The target is a cyanobacterial acyl carrier protein, with the sequence: MSNQPLTTLEKSTITSEIVSLILANVRDIAEEQDIEISDNLDENTPLFGKHGLFDSLGLVSLVVAVEEAIADKYGVTVSLADEKAMSQKHSPYRNISSLAEYASSLIPTET

The starting binder is a nanobody, numbered sequentially along its chain: QVQLVESGGGLVQPGRSLRLSCAASGYSTNYLLMAWYRQAPGKQRELVASILLGGFPEYADSVKGRFTISRDNGKNTVYLQMNSLKPEDTAVYYCNVNLTKYWGQGTQVTVSS

The two are predicted to dock like this:
């Protein structure tokens, strides 16, 4: 039996899996839009804003793709659109890590 | 599936203004991106303006300074204020949400003397 709380371990695993989903989709969308990206793409990569990879169309393309990937993988429908988060300094769209953490918070872990 | 209903088009003289509206409905209550496109006869549909849920409007160069996009998130409605209209703005105007493949019937804007 694991000696860690199941919800804590399961949430950490889900967040890591979502980071991987986002990374794959970032690469696909960047290729489609002829955006050069580093081979060292990681979870700290900025997504939207002053230094972000994407403009508004790229961001929405990514968000839609990630929502679909989450539905396929976890069987749940989540919305990553958050009006209040768009204007805050801790926006979920700031980088890959922040988007993954936000998406993970929307996935039920008790069922 | 989303349903889109555009309105507010008409026939106007150059230099005049129109305000377009588009109501979006379907199974989603929040659309991250809402946008206006237009299609003139014999031309491809082109992006005119877009706006994210939290703001950040973007415009085609041909309409900057003349058109203003806005949205009412409580009504899932996007607007296009079109000032200083020119004959080259003549087109059917369509809205879109989240870059979906679903389109409404559009609203005709005709700018003519």
């Amino acid at each position: 039996m694991s000696n860690q709380p199941l919800t804590t371990l399961e949430k950490s695993t889900i967040t890591s899996e979502i980071v991987s989903l986002i990374l794959a989709n970032v690469r696909d969308i960047a290729e489609e839009q002829d955006i050069e990206i580093s081979d060292n793409l990681d979870e700290n990569t900025p997504l939207f804003g002053k230094h972000g990879l994407f403009d508004s169309l790229g961001l929405v393309s990514l968000v839609v793709a990630v929502e679909e990937a989450i539905a396929d993988k976890y069987g749940v429908t989540v919305s990553l659109a958050d009006e209040k988060a768009m204007s805050q300094k801790h926006s979920p769209y700031r980088n890959i890590s922040s988007l993954a953490e936000y998406a993970s918070s929307l996935i039920p872990t008790e069922t | 599936q989303v349903q889109l209903v555009e309105s507010g088009g008409g026939l106007v003289q150059p230099g005049r203004s129109l305000r377009l509206s588009c109501a979006a409905s379907g199974y989603s209550t929040n659309y991250l991106l809402m946008a206006w496109y237009r299609q003139a006869p014999g031309k491809q549909r082109e992006l005119v303006a877009s706006i994210l849920l939290g703001g950040f409007p973007e415009y085609a160069d041909s309409v900057k300074g003349r058109f203003t996009i806005s949205r009412d998130n409580g009504k899932n409605t996007v607007y296009l204020q079109m000032n200083s209209l020119k004959p080259e703005d003549t087109a059917v105007y369509y809205c879109n949400v989240n870059l979906t493949k679903y389109w409404g019937q559009g609203t005709q804007v005709t700018v003519s003397s």

All structures and binding changes described here are computational predictions, not experimental observations.

With S50→G in place, the target is predicted to be engaged less well than by the starting design. Neither residue makes steady target contact from this CDR2 position. Elsewhere, new hydrogen bonds reach target A81 and E83, but binder L32, L53 and N98 lose some packing, perhaps because the serine supports the loops indirectly. The substitution is discarded.

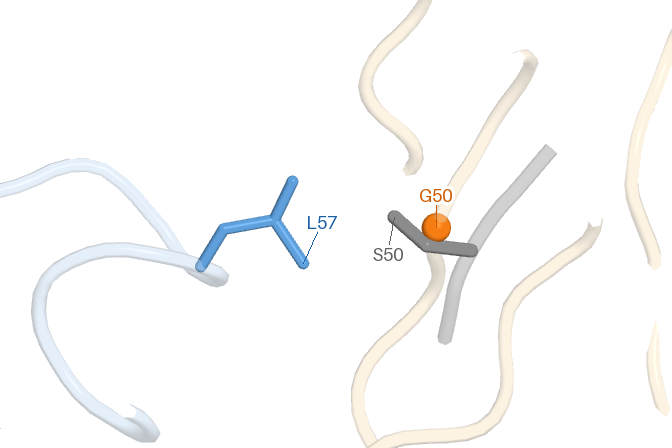
S50→G near target L57, with the old side chain in gray, the new in orange and target residues in blue. Each close-up shows one of several predicted models, with close polar atoms joined by dashes; the text follows the consensus of the predictions, so the two can differ.

The N30→L mutant is predicted to leave the binder better able to bind, and becomes the working design. In CDR1, the asparagine only grazes target A81 and the leucine has no steady partner, so the contacts do not explain the gain.

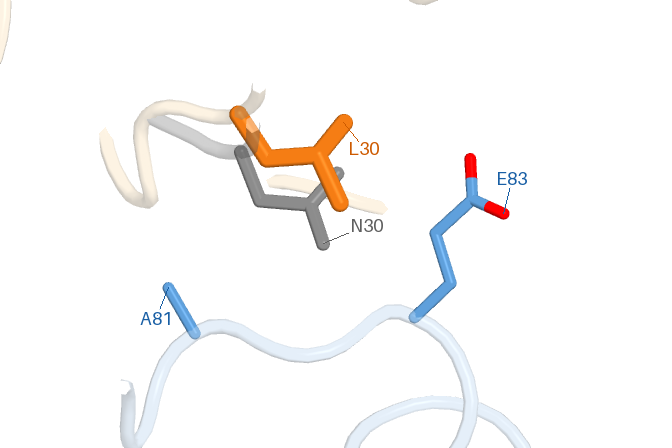
N30→L with target A81 and E83.

Predicted affinity after S28→T is about the same. Neither side chain at this CDR1 position holds the target. Binder L32 gains contact with target L59 while binder L47 leaves target L57, and the working design keeps its serine.

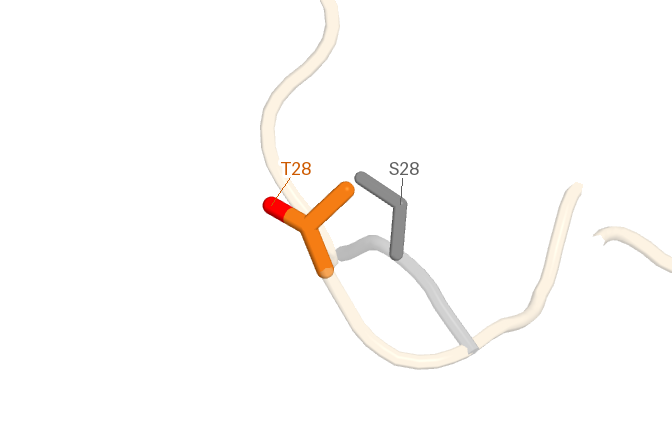
S28→T, with no target residue close enough to draw.

The Y31→P/P57→A/L99→V mutant is expected to associate more readily than the working design, which it replaces. In CDR3, leucine lay against target V60 and S61, whereas valine meets L57 and V60, a wholly hydrophobic pair. Binder P31 brushes target A81 and D82, and position 57 stays out of contact. Although some packing is lost, the backbones of binder L30 and L32 now hydrogen-bond to those of target E83 and A81, respectively, and binder N98 also bonds to the A81 backbone. These bonds may underlie the gain, but no single substitution can be credited.

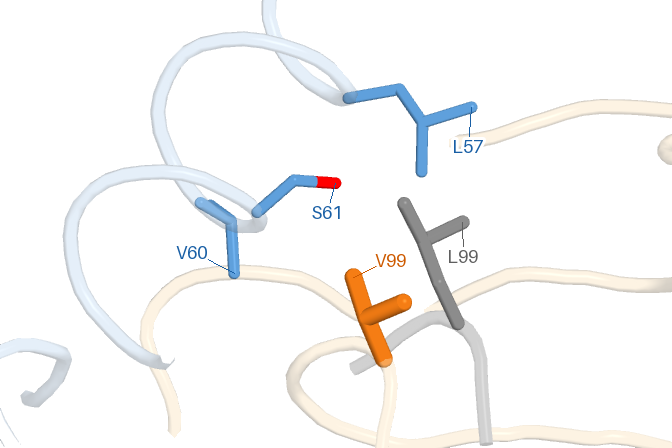
L99→V with target L57, V60 and S61.

With P31→R in place, the target is predicted to be engaged far less well, and the proline stays. Arginine might seem a natural partner for nearby target D82, yet the complex can no longer be modelled reliably. Proline may help shape CDR1 for backbone pairing, although earlier designs tolerated tyrosine here.

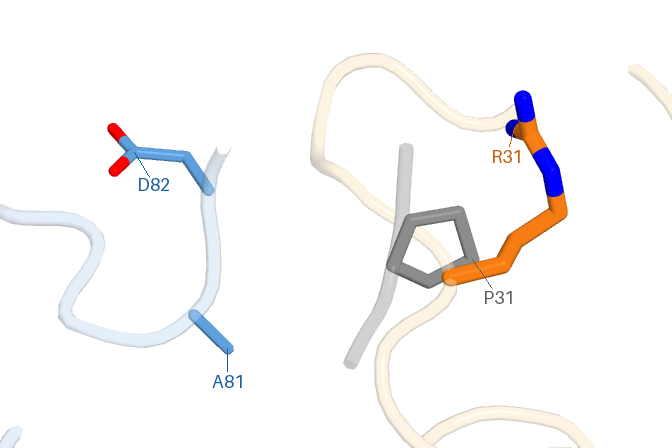
P31→R with target A81 and D82.

The P31→H/L53→F/V99→Y mutant is computed to be far less able to bind and is rejected. Binder L53 had rested against target E83 and M86, and binder V99 against target L57 and V60. Aromatic rings may crowd these sites, but without a trustworthy arrangement their effects cannot be separated from the loss of proline.

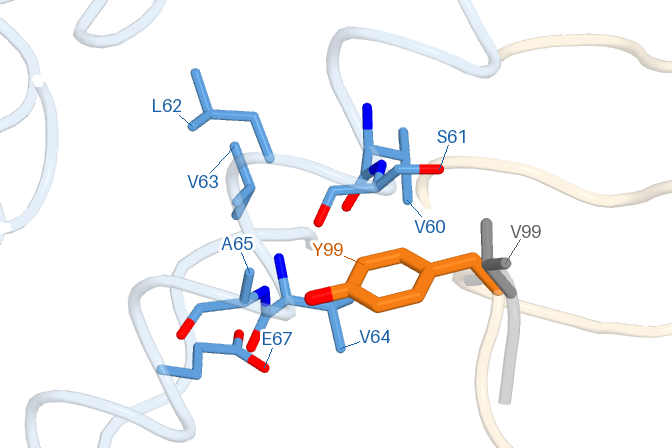
V99→Y laid onto the earlier design's pose, with target V60 through A65 and E67.

Predicted affinity after S50→N/N98→D is greatly reduced, and neither substitution is kept. Position 50 remains at the fringe of the interface. Binder N98 lay against target V60 and hydrogen-bonded to the A81 backbone, whereas aspartate merely skims V60. The CDR1 backbone bonds also disappear. A plausible cause is that aspartate, unlike asparagine, cannot donate a hydrogen bond to a backbone carbonyl, though N50 may contribute.

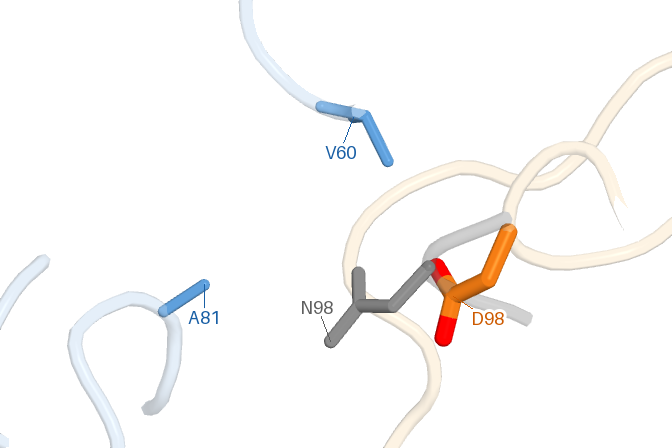
N98→D with target V60 and A81.

The L30→V/L52→F/E58→H mutant is expected to associate far less readily, adopts no dependable binding mode and is dropped. Previously, binder L30 lay along target E83, binder L52 met target F48 and S56, and binder E58 hydrogen-bonded to the side chain and backbone of S56. Histidine removes a like charge near target D55, but any relief appears to be outweighed by disturbing these contacts.

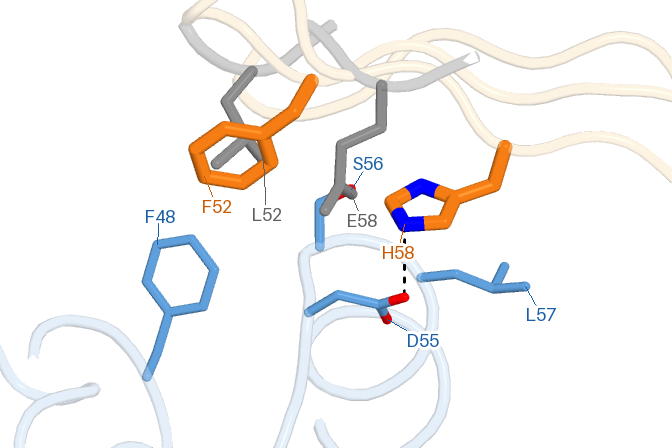
L52→F/E58→H with target F48, D55, S56 and L57.

With P31→Y/L53→D/G54→L in place, the target is predicted to be engaged far less well, so the working design stands. The binder's placement becomes uncertain. Aspartate would put a negative charge where leucine touched target E83 and M86, a likely mismatch, but the restored tyrosine and the added bulk at position 54, beside M86, could also matter.

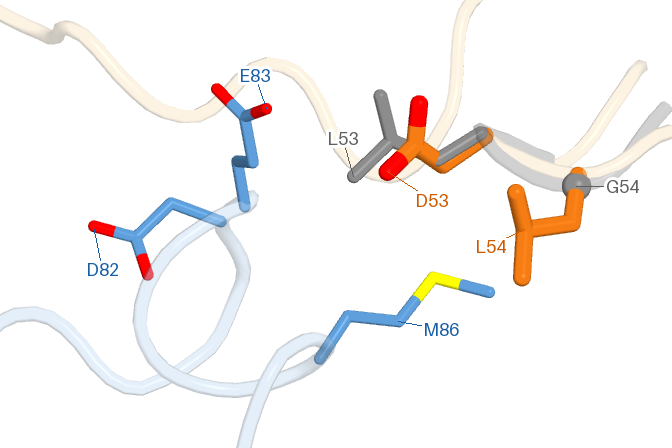
L53→D/G54→L laid onto the earlier design's pose, with target D82, E83 and M86.

The L32→E/L53→Y/G54→N mutant is computed to be far less able to bind and is set aside. Binder L32 had nestled among target V60, A81, M86 and Y93, largely nonpolar surroundings in which a carboxylate would probably be costly to bury. This remains an inference, since CDR2 changes too and no reliable complex emerges.

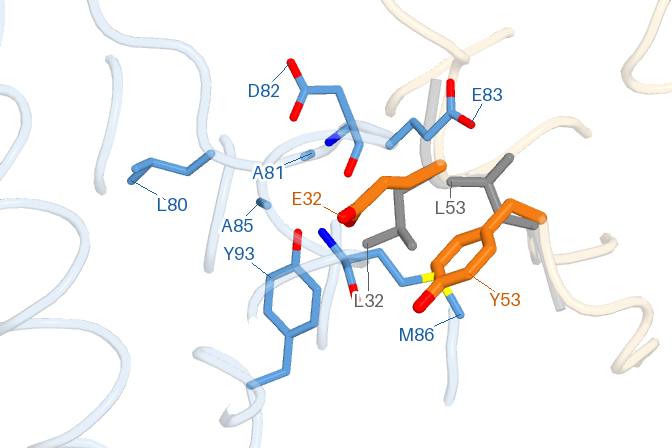
L32→E/L53→Y laid onto the earlier design's pose, with target residues including A81, E83, M86 and Y93.

Predicted affinity after T100→S/K101→N is improved, and both substitutions enter the working design. Neither CDR3 position makes steady target contact before or after, so any effect is presumably indirect, perhaps through loop shape or charge.

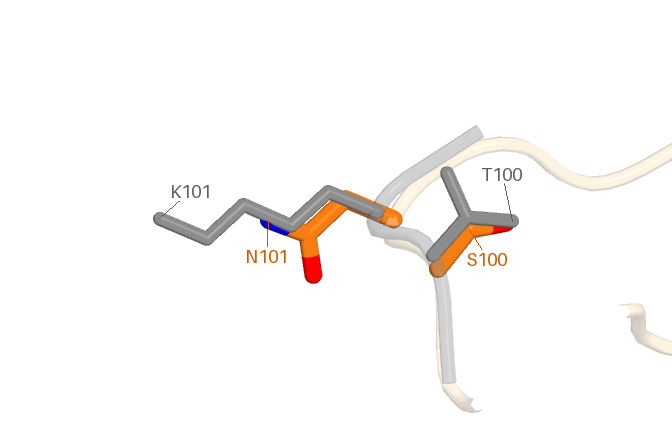
T100→S/K101→N, with no target residue close enough to draw.

The L30→F/G54→E mutant is expected to associate less readily and is not retained. Phenylalanine preserves the leucine's hydrogen bonds and packing with target E83, and glutamate, like glycine, only brushes target M86. The contacts leave the loss unexplained, though extra negative charge may sit poorly near the acidic target loop.

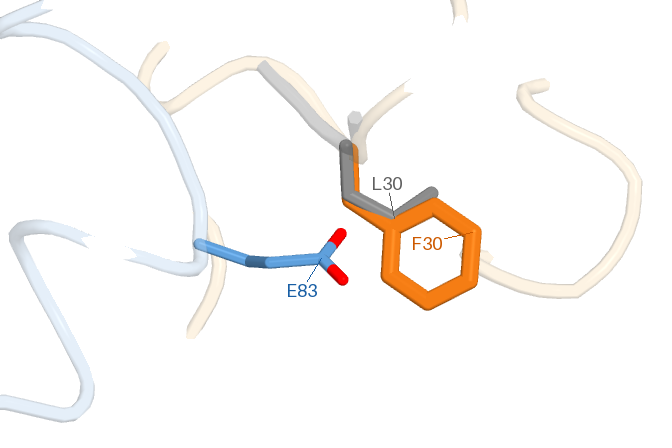
L30→F with target E83.

With L30→F/L32→Y in place, the target is predicted to be engaged far less well, and both leucines stay. Tyrosine gains hydrogen bonds to target E67 and S79 but gives up the backbone bond to A81 and contact with Y93. Binder F30 leaves target E83, and binder T29 loses its hold on target D82 and K84. Because F30 kept its contacts in the previous mutant, the larger residue at position 32 is the likelier reason for CDR1 coming loose.

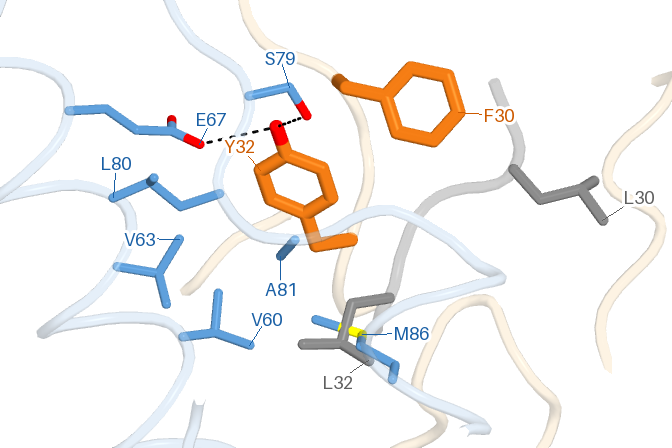
L30→F/L32→Y with target residues including V60, E67, S79 and A81.

The L52→V/V99→A mutant is computed to be far less able to bind and is discarded. Valine at position 52 no longer reaches target F48 and hardly meets S56, while alanine at 99 only skims target L57, V60 and S61. Both side chains seem too short to fill their sites, despite a new contact between binder L33 and target S56.

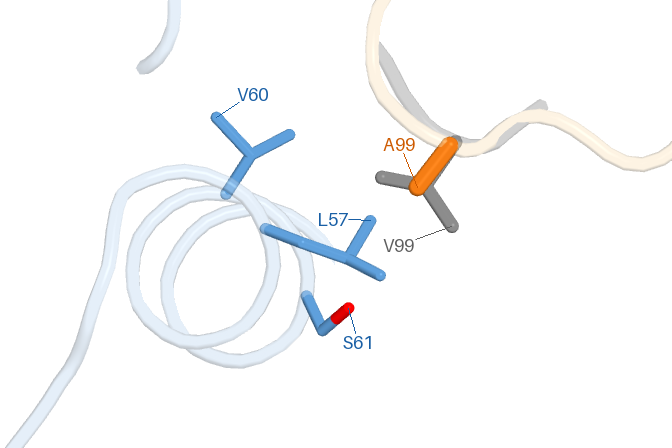
V99→A with target L57, V60 and S61.

Predicted affinity after T29→S/L30→S is reduced, leaving the working design as it is. Binder T29 hydrogen-bonded to target D82 and lay along D82, E83 and K84, but serine retains only glancing contact despite having a hydroxyl too. Binder S30 keeps the backbone pairing with target E83 but loses a further hydrogen bond to it. The larger side chains may help seat CDR1 against this loop.

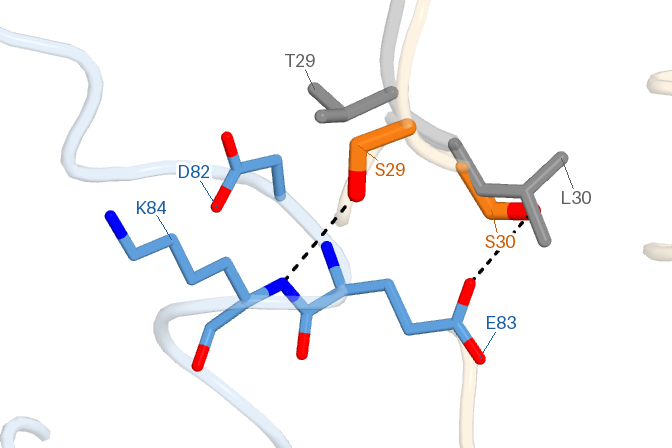
T29→S/L30→S with target D82, E83 and K84.

The L52→I/G54→L mutant is expected to associate far less readily and is rejected. Isoleucine keeps target F48 but loses S56, and the new leucine presses against target M86, which glycine only approached. Binder E58 loses its bond to the target S56 side chain, and CDR1 loosens at target E83 and K84. Altered branching or added bulk may shift the binder enough to outweigh the new packing.

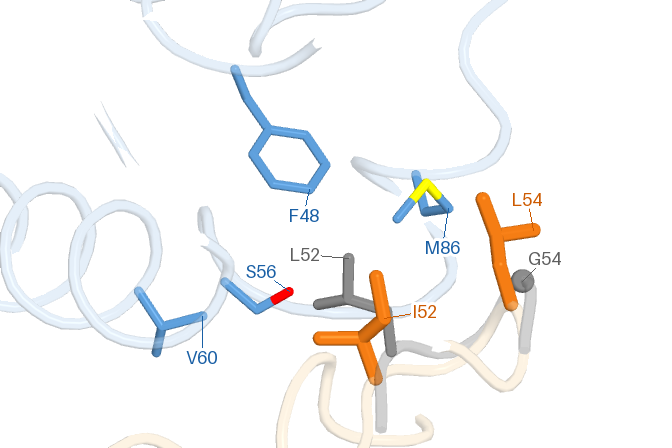
L52→I/G54→L with target F48, S56, V60 and M86.

With L53→I in place, the target is predicted to be engaged less well, and leucine is retained. Isoleucine still meets target E83 but loses M86, while binder T29 leaves target K84 and binder L30 loses a hydrogen bond to E83. Since the two residues are isomers, shape appears to matter here as well as hydrophobicity.

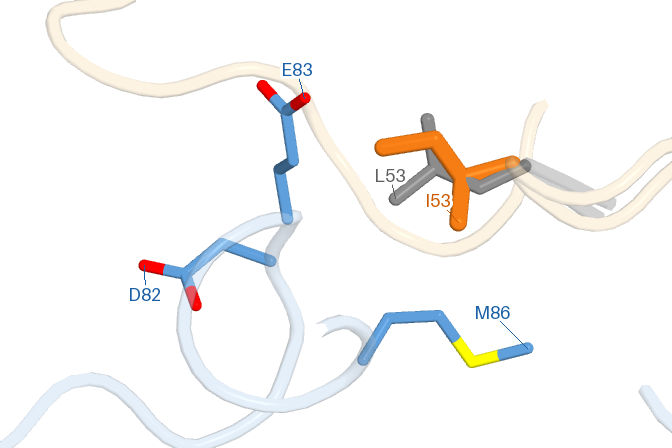
L53→I with target D82, E83 and M86.

The best design overall carries N30→L/Y31→P/P57→A/L99→V/T100→S/K101→N. It is predicted to bind far better than the starting nanobody, through a confidently modelled interface, and its sequence is: QVQLVESGGGLVQPGRSLRLSCAASGYSTLPLLMAWYRQAPGKQRELVASILLGGFAEYADSVKGRFTISRDNGKNTVYLQMNSLKPEDTAVYYCNVNVSNYWGQGTQVTVSS

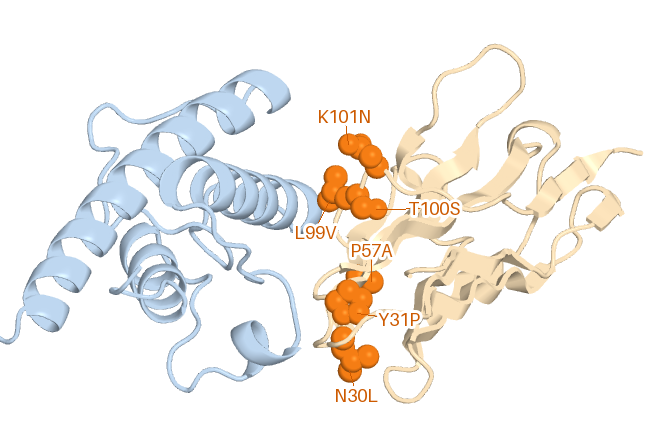
The whole final complex, with the target in pale blue, the binder in pale orange and side chains that differ from the start as orange spheres.

For this target, the predictions favor medium-sized aliphatic side chains on its hydrophobic surface: binder L32 against target V60, A81 and Y93, binder L33 and V99 against target L57 and V60, and binder L53 against target E83 and M86. Binder L52 and F56 together cover target F48. The predictions also favor hydrogen bonds along the target loop from A81 to E83, supplied by the binder backbone at L30 and L32, a threonine at 29 and a neutral amide at 98, with proline at 31 between the paired backbone positions. Binder E58 bonds to target S56 despite the like charge of target D55.

The clearest substitutions to avoid in the binder, each tested alone, are arginine at 31, glycine at 50 and isoleucine at 53. Evidence from combined substitutions also argues against aromatic rings at 32, 52, 53 and 99, acids at 32, 53 and 98, shorter side chains at 29, 52 and 99, and replacing G54. New contacts are not predicted to pay when they come at the expense of the hydrogen bonds that hold CDR1 to the target.